Target, the bacterial transcriptional regulator BlaI: MTPVPRIRLGKLEMAVLEHLWSVRFADAKAVHSIIGTQRGITLNTIQSTLERLHDKGLLSRGKISHAYIYVPKLQREQLMGRIIEDVMTAFSDGKSQPMLSAFVDFAARVDERNLERLERLIAARREAQEPKP

Starting antibody Fv: VH: QVKLVQSGAEVKKPGASVKVSCKASGYTITDFVTAWVRQAPGQGLEWIGEINLEQGTINYAQKFQGRATMTADTSTSTVYMELSSLRSEDTAVYYCARWSYSVVGLDVWGQGTTVTVSS VL: DIQMTQSPSSLSASVGDRVTITCQASQDVHKFLNWYQQKPGKAPKLLIYYADTLDSGVPSRFSGSGSGTDYTFTISSLQPEDIATYYCQQAGYKTLTFGGGTKVEIK

Modelled complex:
């Protein structure tokens, strides 16, 4: 049995989750009207996608009147942190430098300004941990 | 019983700041969202923003972004809203209210805090 | 932000009359539309949520309906204690938006 990353998301699952981060909550009809109709996806497929996200622990759900409503359990940044942790755990061999090098290279390929952003984040974290005079 | 009790009325000069408190009892503030809504004299309700302590998020209406600050002290079950750079048009009654996902609405309201901004 | 257009801004009716208030959203709010009652000098009180569901303890003479962008609040038989200002509120998006309110009076 190979280790499997704890969180695996398909294209539709990501699209649904991105929508839920942009609203307070949604029921299946609301998600379908925004995502599904333009893509030719049925209400039933949207409904099962919401249930899969709930089963993966990414959504909470409640019942109101005759419909389930869904709310994200994690914000975008929290999910990104969980995915990064899962990847680093799966490829950990006790050495962090190769993973850090790969991350920096990836960040620079996405947007060269990310190098400056990383420097600012590192500096801010170091400042927060230093005792004040 | 579930209750929200707000701090007392405030009189401020233009350019000052005001900080209104909202003490919750009968529930755990980290399980709900606390919203702030104001009402100028003779006017309607205006949502200022909210703090979600479970998710660690704060949302402000665009109009108040940069002027409103929301914080909480979970040890005293109290939520705060601070509004800076006050103007006369900020004169209003300020309400805190609990957002409940079970009714998807603001189901418990504080008594309101009158803030008057005058020279 | 979602604009909420509520009408009328005020109305006057007799005891026993049917009262209807409308609320139009600038975009689909998917039935995440609430109605609040505010009596003079008091905080608002939630009456109806999810367009048509009465909150606990709310009298059955109050009702709501609608979908999409168009919503209606009805008092089937106006009572003296219903003198208040009524607000719709969309709750489907991250920002919450109230309608302008409808002041209801007894003539």
């Amino acid at each position: 049995m190979t280790p499997v990353p704890r969180i695996r998301l398909g294209k539709l699952e990501m699209a649904v989750l991105e929508h839920l981060w942009s609203v307070r909550f949604a029921d299946a009809k609301a998600v379908h009207s925004i995502i599904g109709t333009q893509r030719g996806i049925t209400l039933n497929t949207i409904q099962s996608t919401l249930e899969r996200l709930h089963d993966k622990g990414l959504l909470s759900r409640g019942k109101i009147s005759h419909a389930y409503i869904y709310v994200p359990k994690l914000q975008r940044e929290q999910l990104m942190g969980r995915i990064i942790e899962d990847v680093m755990t799966a490829f950990s061999d006790g050495k962090s430098q190769p993973m850090l090098s790969a991350f920096v290279d990836f960040a620079a390929r996405v947007d060269e300004r990310n190098l400056e952003r990383l420097e600012r984040l590192i500096a801010a974290r170091r400042e927060a941990q230093e005792p004040k005079p | 019983q579930v209750k929200l009790v707000q701090s007392g009325a405030e009189v401020k000069k233009p350019g000052a700041s005001v900080k209104v408190s909202c003490k919750a009892s009968g529930y755990t503030i980290t399980d709900f969202v606390t919203a702030w809504v104001r009402q100028a004299p003779g006017q309607g309700l205006e949502w200022i923003g909210e703090i979600n302590l479970e998710q660690g998020t704060i949302n402000y209406a665009q109009k108040f972004q940069g002027r409103a600050t929301m914080t909480a002290d979970t040890s005293t079950s109290t939520v705060y809203m601070e509004l800076s750079s006050l103007r006369s048009e900020d004169t209003a009654v300020y309400y805190c209210a609990r957002w409940s996902y079970s009714v998807v609405g603001l189901d418990v309201w504080g008594q309101g805090t009158t803030v008057t901004v005058s020279s | 932000d979602i604009q909420m257009t509520q009408s009328p801004s005020s109305l006057s009716a007799s005891v026993g009359d049917r009262v209807t208030i409308t609320c139009q959203a600038s975009q689909d709010v998917h039935k995440f539309l609430n109605w609040y009652q505010q009596k003079p000098g008091k905080a608002p009180k939630l009456l109806i949520y999810y367009a048509d569901t009465l909150d606990s303890g709310v009298p059955s003479r109050f009702s709501g309906s609608g979908s999409g962008t168009d919503y209606t609040f009805t008092i089937s038989s106006l009572q003296p204690e219903d003198i208040a200002t009524y607000y719709c509120q969309q709750a489907g998006y991250k920002t919450l938006t109230f309608g302008g309110g409808t002041k209801v009076e007894i003539k």

The site spans a loop (V23 to D27), neighbouring helix residues such as A30, a strand surface including I64, I69 and V71, and the stretch from P72 to Q78. Target residues carry no prefix, while H: and L: mark the antibody's heavy and light chains, each numbered sequentially. All structures, and all verdicts on whether binding rises, falls or holds, come from computation rather than measurement.

Trial 1, H:Q55I + H:W99F, leaves predicted affinity about the same as in the starting design, the first running best. In CDR-H2, isoleucine gives up glutamine's hydrogen bond to Q75 and only grazes P72, K73, Q75 and Q78. In CDR-H3, phenylalanine lies against R24 and F25 as tryptophan does, suggesting that the larger ring is dispensable.

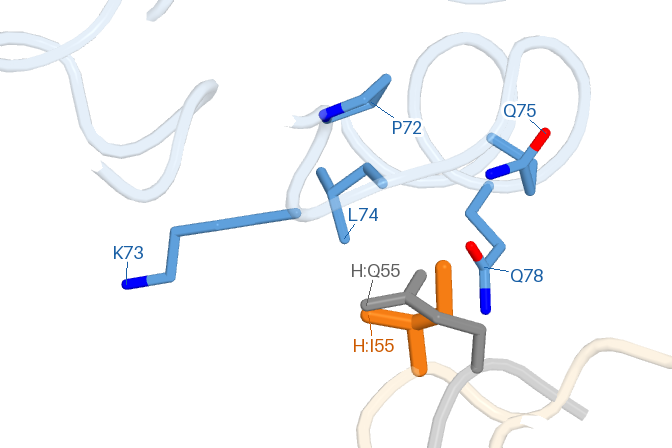
H:Q55I beside P72, K73, Q75 and Q78, with the old side chain gray, the new one orange and target residues blue. The close-ups each come from a single predicted structure, whose polar contacts are dashed; the text counts only contacts that most of the models share.

Trial 2, H:E50P + L:Y50K, is predicted to impair binding. H:E50 forms a salt bridge with R24, which proline cannot make. L:Y50, in CDR-L2, hydrogen-bonds to D27 and rests on I64 and S65; lysine might pair with D27 but lacks the flat ring. The variant cannot be placed reliably, so either loss could be responsible.

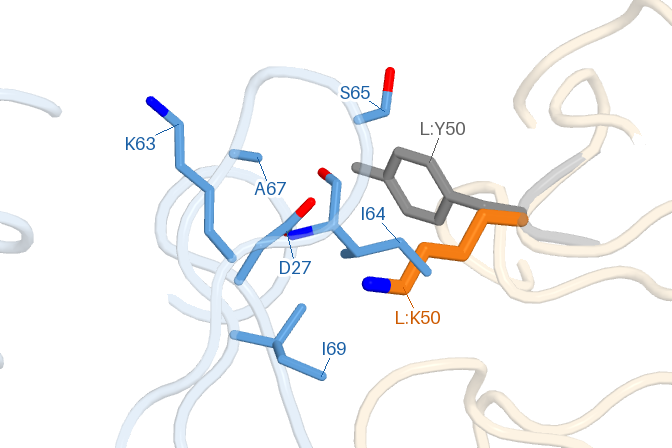
L:Y50K near D27, I64 and S65, with the variant laid onto the earlier design's pose.

Trial 3, H:Q55H, is expected to preserve affinity. Histidine keeps a hydrogen bond to Q75 and adds packing against it, while L:Y93 loses contact with V23. The ring seems a workable substitute for the amide, but the starting design remains the running best.

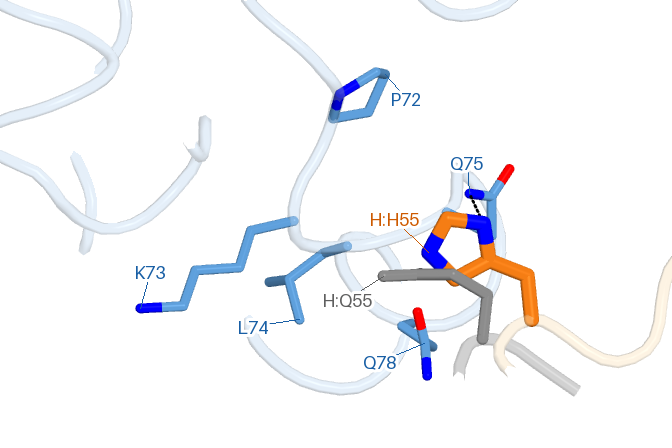
H:Q55H near K73, Q75 and Q78.

With H:T57K + L:H30I in trial 4, predicted affinity decreases. A compact threonine against Q75 becomes long and charged, and the CDR-L1 histidine against A30 becomes branched and nonpolar. Either may fit poorly, but the model offers no dependable arrangement to inspect.

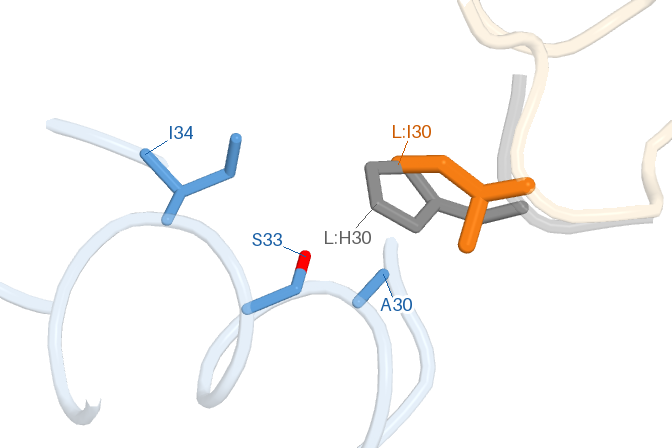
L:H30I beside A30, S33 and I34.

Trial 5, H:V103A + L:A91F, is about as likely to bind as the running best, by the model. Shortening H:V103 removes a faint contact with I64, while the new CDR-L3 phenylalanine presses on R24 and F25, which alanine only brushes. However, H:W99 loses F25, H:Y101 loses V71 and L:K94 loses V23, so the ring may simply redistribute packing. Neither mutation is kept.

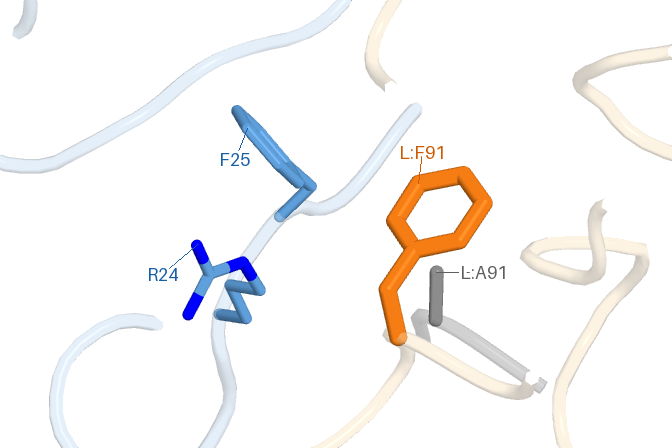
L:A91F next to R24 and F25.

L:F32L + L:Y50F, in trial 6, is expected to reduce affinity. L:F32 spreads over F25, A26, D27 and I69, a surface that leucine may cover less well. Phenylalanine at L:50 retains the ring but lacks the hydroxyl for bonding to D27. Both explanations are inferred from the old contacts, since the new geometry is uncertain.

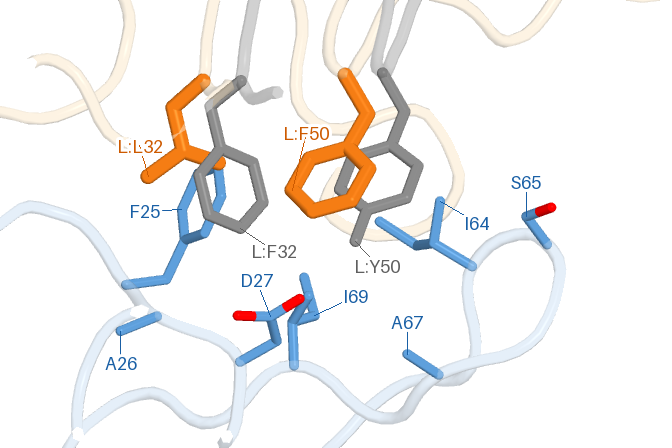
L:F32L and L:Y50F among F25, D27, I64 and I69.

Trial 7 introduces L:G92L + L:L96Y and is less likely to bind, by the model. Both sit in CDR-L3, where the glycine skims V23, R24 and F25 and the leucine leans on R24. Enlarging both could crowd the target loop, although no trustworthy complex emerges to show this.

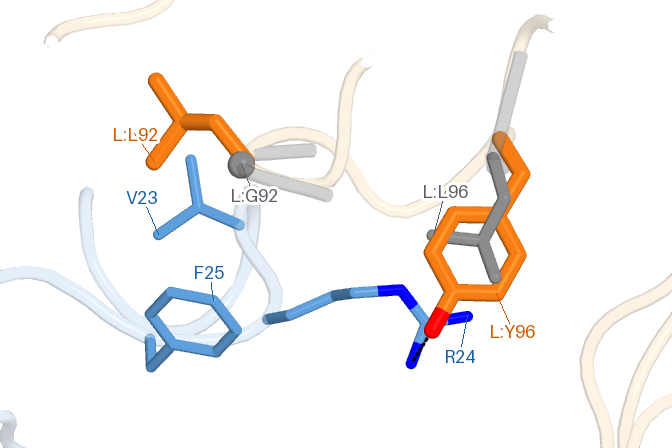
L:G92L and L:L96Y around V23, R24 and F25.

In trial 8, L:H30M + L:T53Y is predicted to impair binding. The ring against A30 becomes a flexible chain, and a CDR-L2 threonine just within reach of S65 becomes bulky. Placement is again unresolved. Together with trial 4, this hints that histidine suits L:30, but each replacement comes with a second mutation.

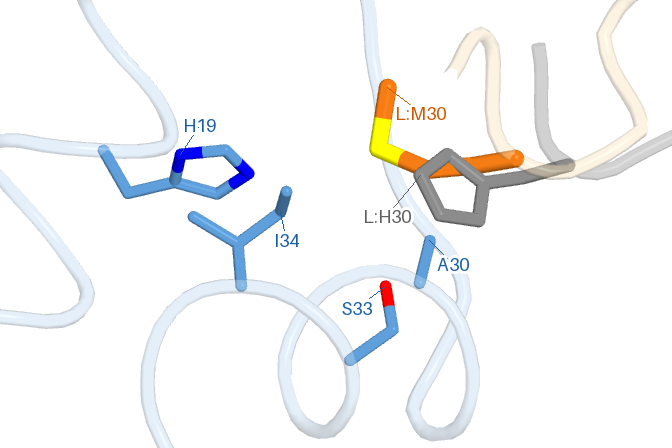
L:H30M near H19, A30, S33 and I34.

Trial 9, L:G92H + L:K94L, is expected to enhance affinity and becomes the running best. Where glycine has only glancing contacts, histidine packs against V23 and A26 and hydrogen-bonds to the F25 backbone, while its own backbone pairs with that of R24. Leucine gives up lysine's hydrogen bond to the W21 backbone, keeps the V23 contact and the main-chain bond to R24, and adds contact with S22. The H:Q55 backbone also gains a bond to Q78. A closer fit along the target loop is a plausible cause, though the credit cannot be divided between the mutations.

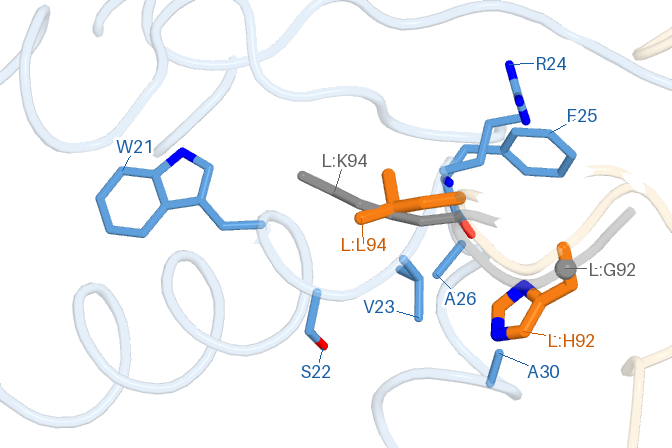
L:K94L and L:G92H along W21 to A26.

Predicted affinity decreases in trial 10, with H:E50Y + L:H92Y. Tyrosine at H:50 removes the charge that pairs with R24. At L:92 it is longer than histidine and lacks the ring nitrogens, probably sacrificing the bond to the F25 backbone. The model settles on no clear binding mode that could separate these effects.

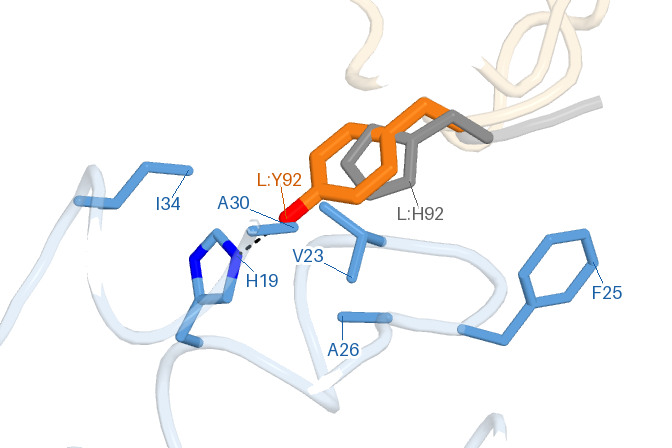
L:H92Y near V23, F25, A26 and A30.

Trial 11, L:F32Y + L:L94D, is predicted to impair binding severely. One mutation adds a hydroxyl to the ring lying on F25, D27 and I69. The other puts a short, charged side chain where leucine meets S22 and V23. Both might bury polar groups without good partners, an inference with no reliable structure behind it.

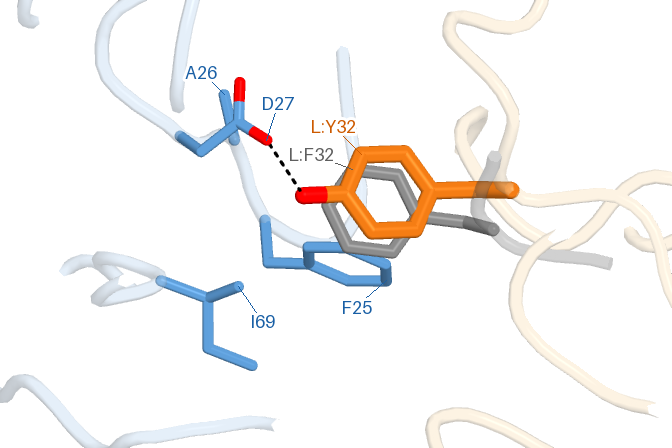
L:F32Y against F25, A26, D27 and I69.

L:L94P, in trial 12, is predicted to improve binding and joins the running best. Proline keeps the packing on S22 and V23 and the backbone hydrogen bond to R24, so the contacts do not explain the gain. Its ring may hold CDR-L3 in a suitable shape while still presenting a nonpolar surface.

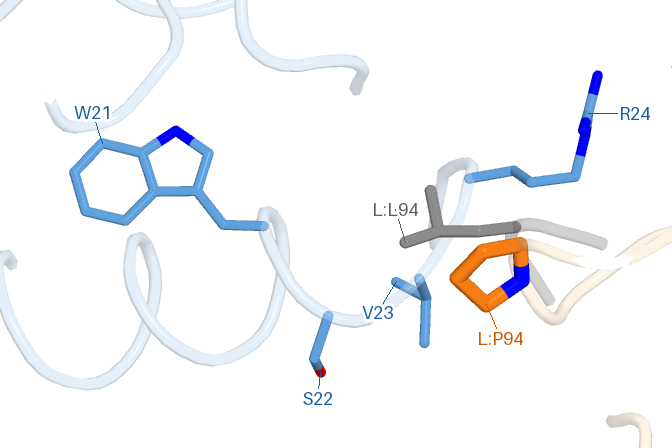
L:L94P beside S22, V23 and R24.

Trial 13, L:L96I, is expected to reduce affinity, although isoleucine still touches R24. Elsewhere, L:F32 exchanges contact with D27 for A26, and L:Y50 exchanges S65 for I69. These shifts give no clear explanation, but branching closer to the backbone may fit less comfortably beside the arginine.

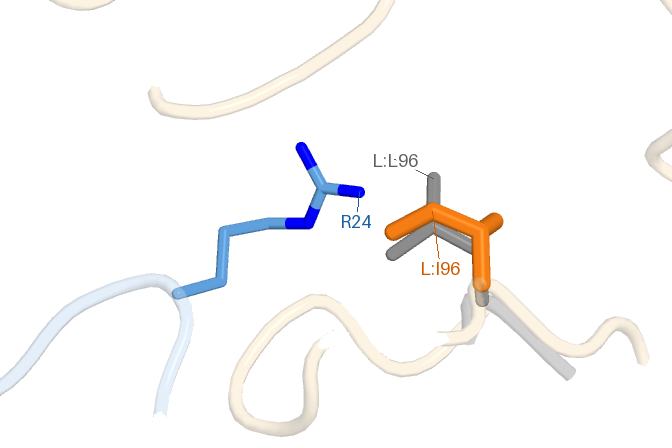
L:L96I next to R24.

With H:Q55H + H:W99L in trial 14, predicted affinity increases, and both mutations are kept. H:Q55 hydrogen-bonds to Q75, Q78 and the P72 backbone; histidine keeps the Q75 bond, packs against that residue and bonds to the K73 backbone instead of the other partners. Leucine maintains tryptophan's contacts with R24 and F25. L:F32 gains A26 and L:Y50 gains A67 and I69 while losing S65; L:Y93 loses V23 and L:P94 loses S22. H:Q55H alone is neutral in trial 3, which points toward the leucine, but the light chain has since changed, so neither mutation is isolated.

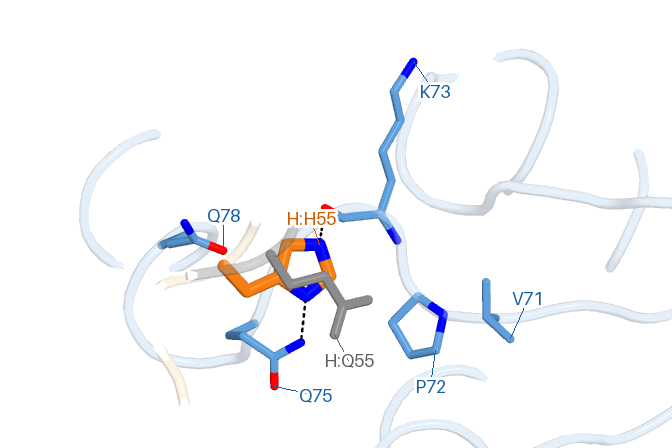
H:Q55H near P72, K73, Q75 and Q78.

The overall best carries H:Q55H + H:W99L + L:G92H + L:K94P. It is predicted to bind far better than the starting design, with moderate confidence in the modelled interface.

Final sequence: VH: QVKLVQSGAEVKKPGASVKVSCKASGYTITDFVTAWVRQAPGQGLEWIGEINLEHGTINYAQKFQGRATMTADTSTSTVYMELSSLRSEDTAVYYCARLSYSVVGLDVWGQGTTVTVSS VL: DIQMTQSPSSLSASVGDRVTITCQASQDVHKFLNWYQQKPGKAPKLLIYYADTLDSGVPSRFSGSGSGTDYTFTISSLQPEDIATYYCQQAHYPTLTFGGGTKVEIK

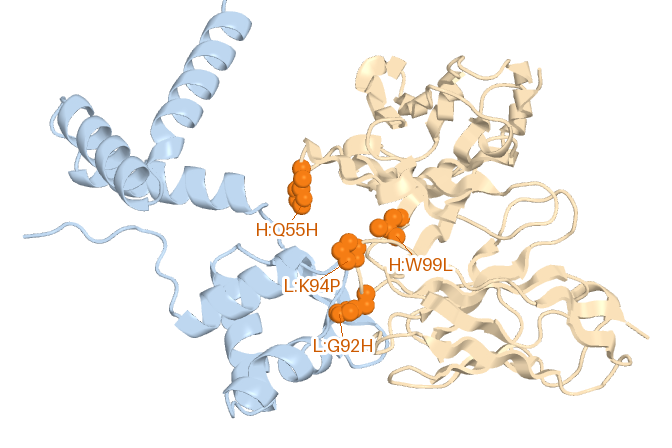
The whole final complex, with the target pale blue, the binder pale orange and side chains that differ from the start as orange spheres.

The predictions favor a binder centred on R24 and F25. R24 takes an acidic partner at H:50 and leucines at H:99 and L:96, while H:Y101, H:V104 and L:F32 supply nonpolar cover for F25. Along the same loop, the favored residues are histidine at L:92, which both packs and hydrogen-bonds, and proline at L:94 against V23. Farther out, tyrosine at L:50 links D27 to the I64 and I69 surface, and histidines at L:30 and H:55 meet A30 and Q75.

The clearest thing to avoid is isoleucine at L:96. Paired mutations also caution, less directly, against removing the H:E50 charge, replacing L:F32, L:Y50 or L:H30, putting aspartate at L:94, or placing tyrosine at L:92 or L:96.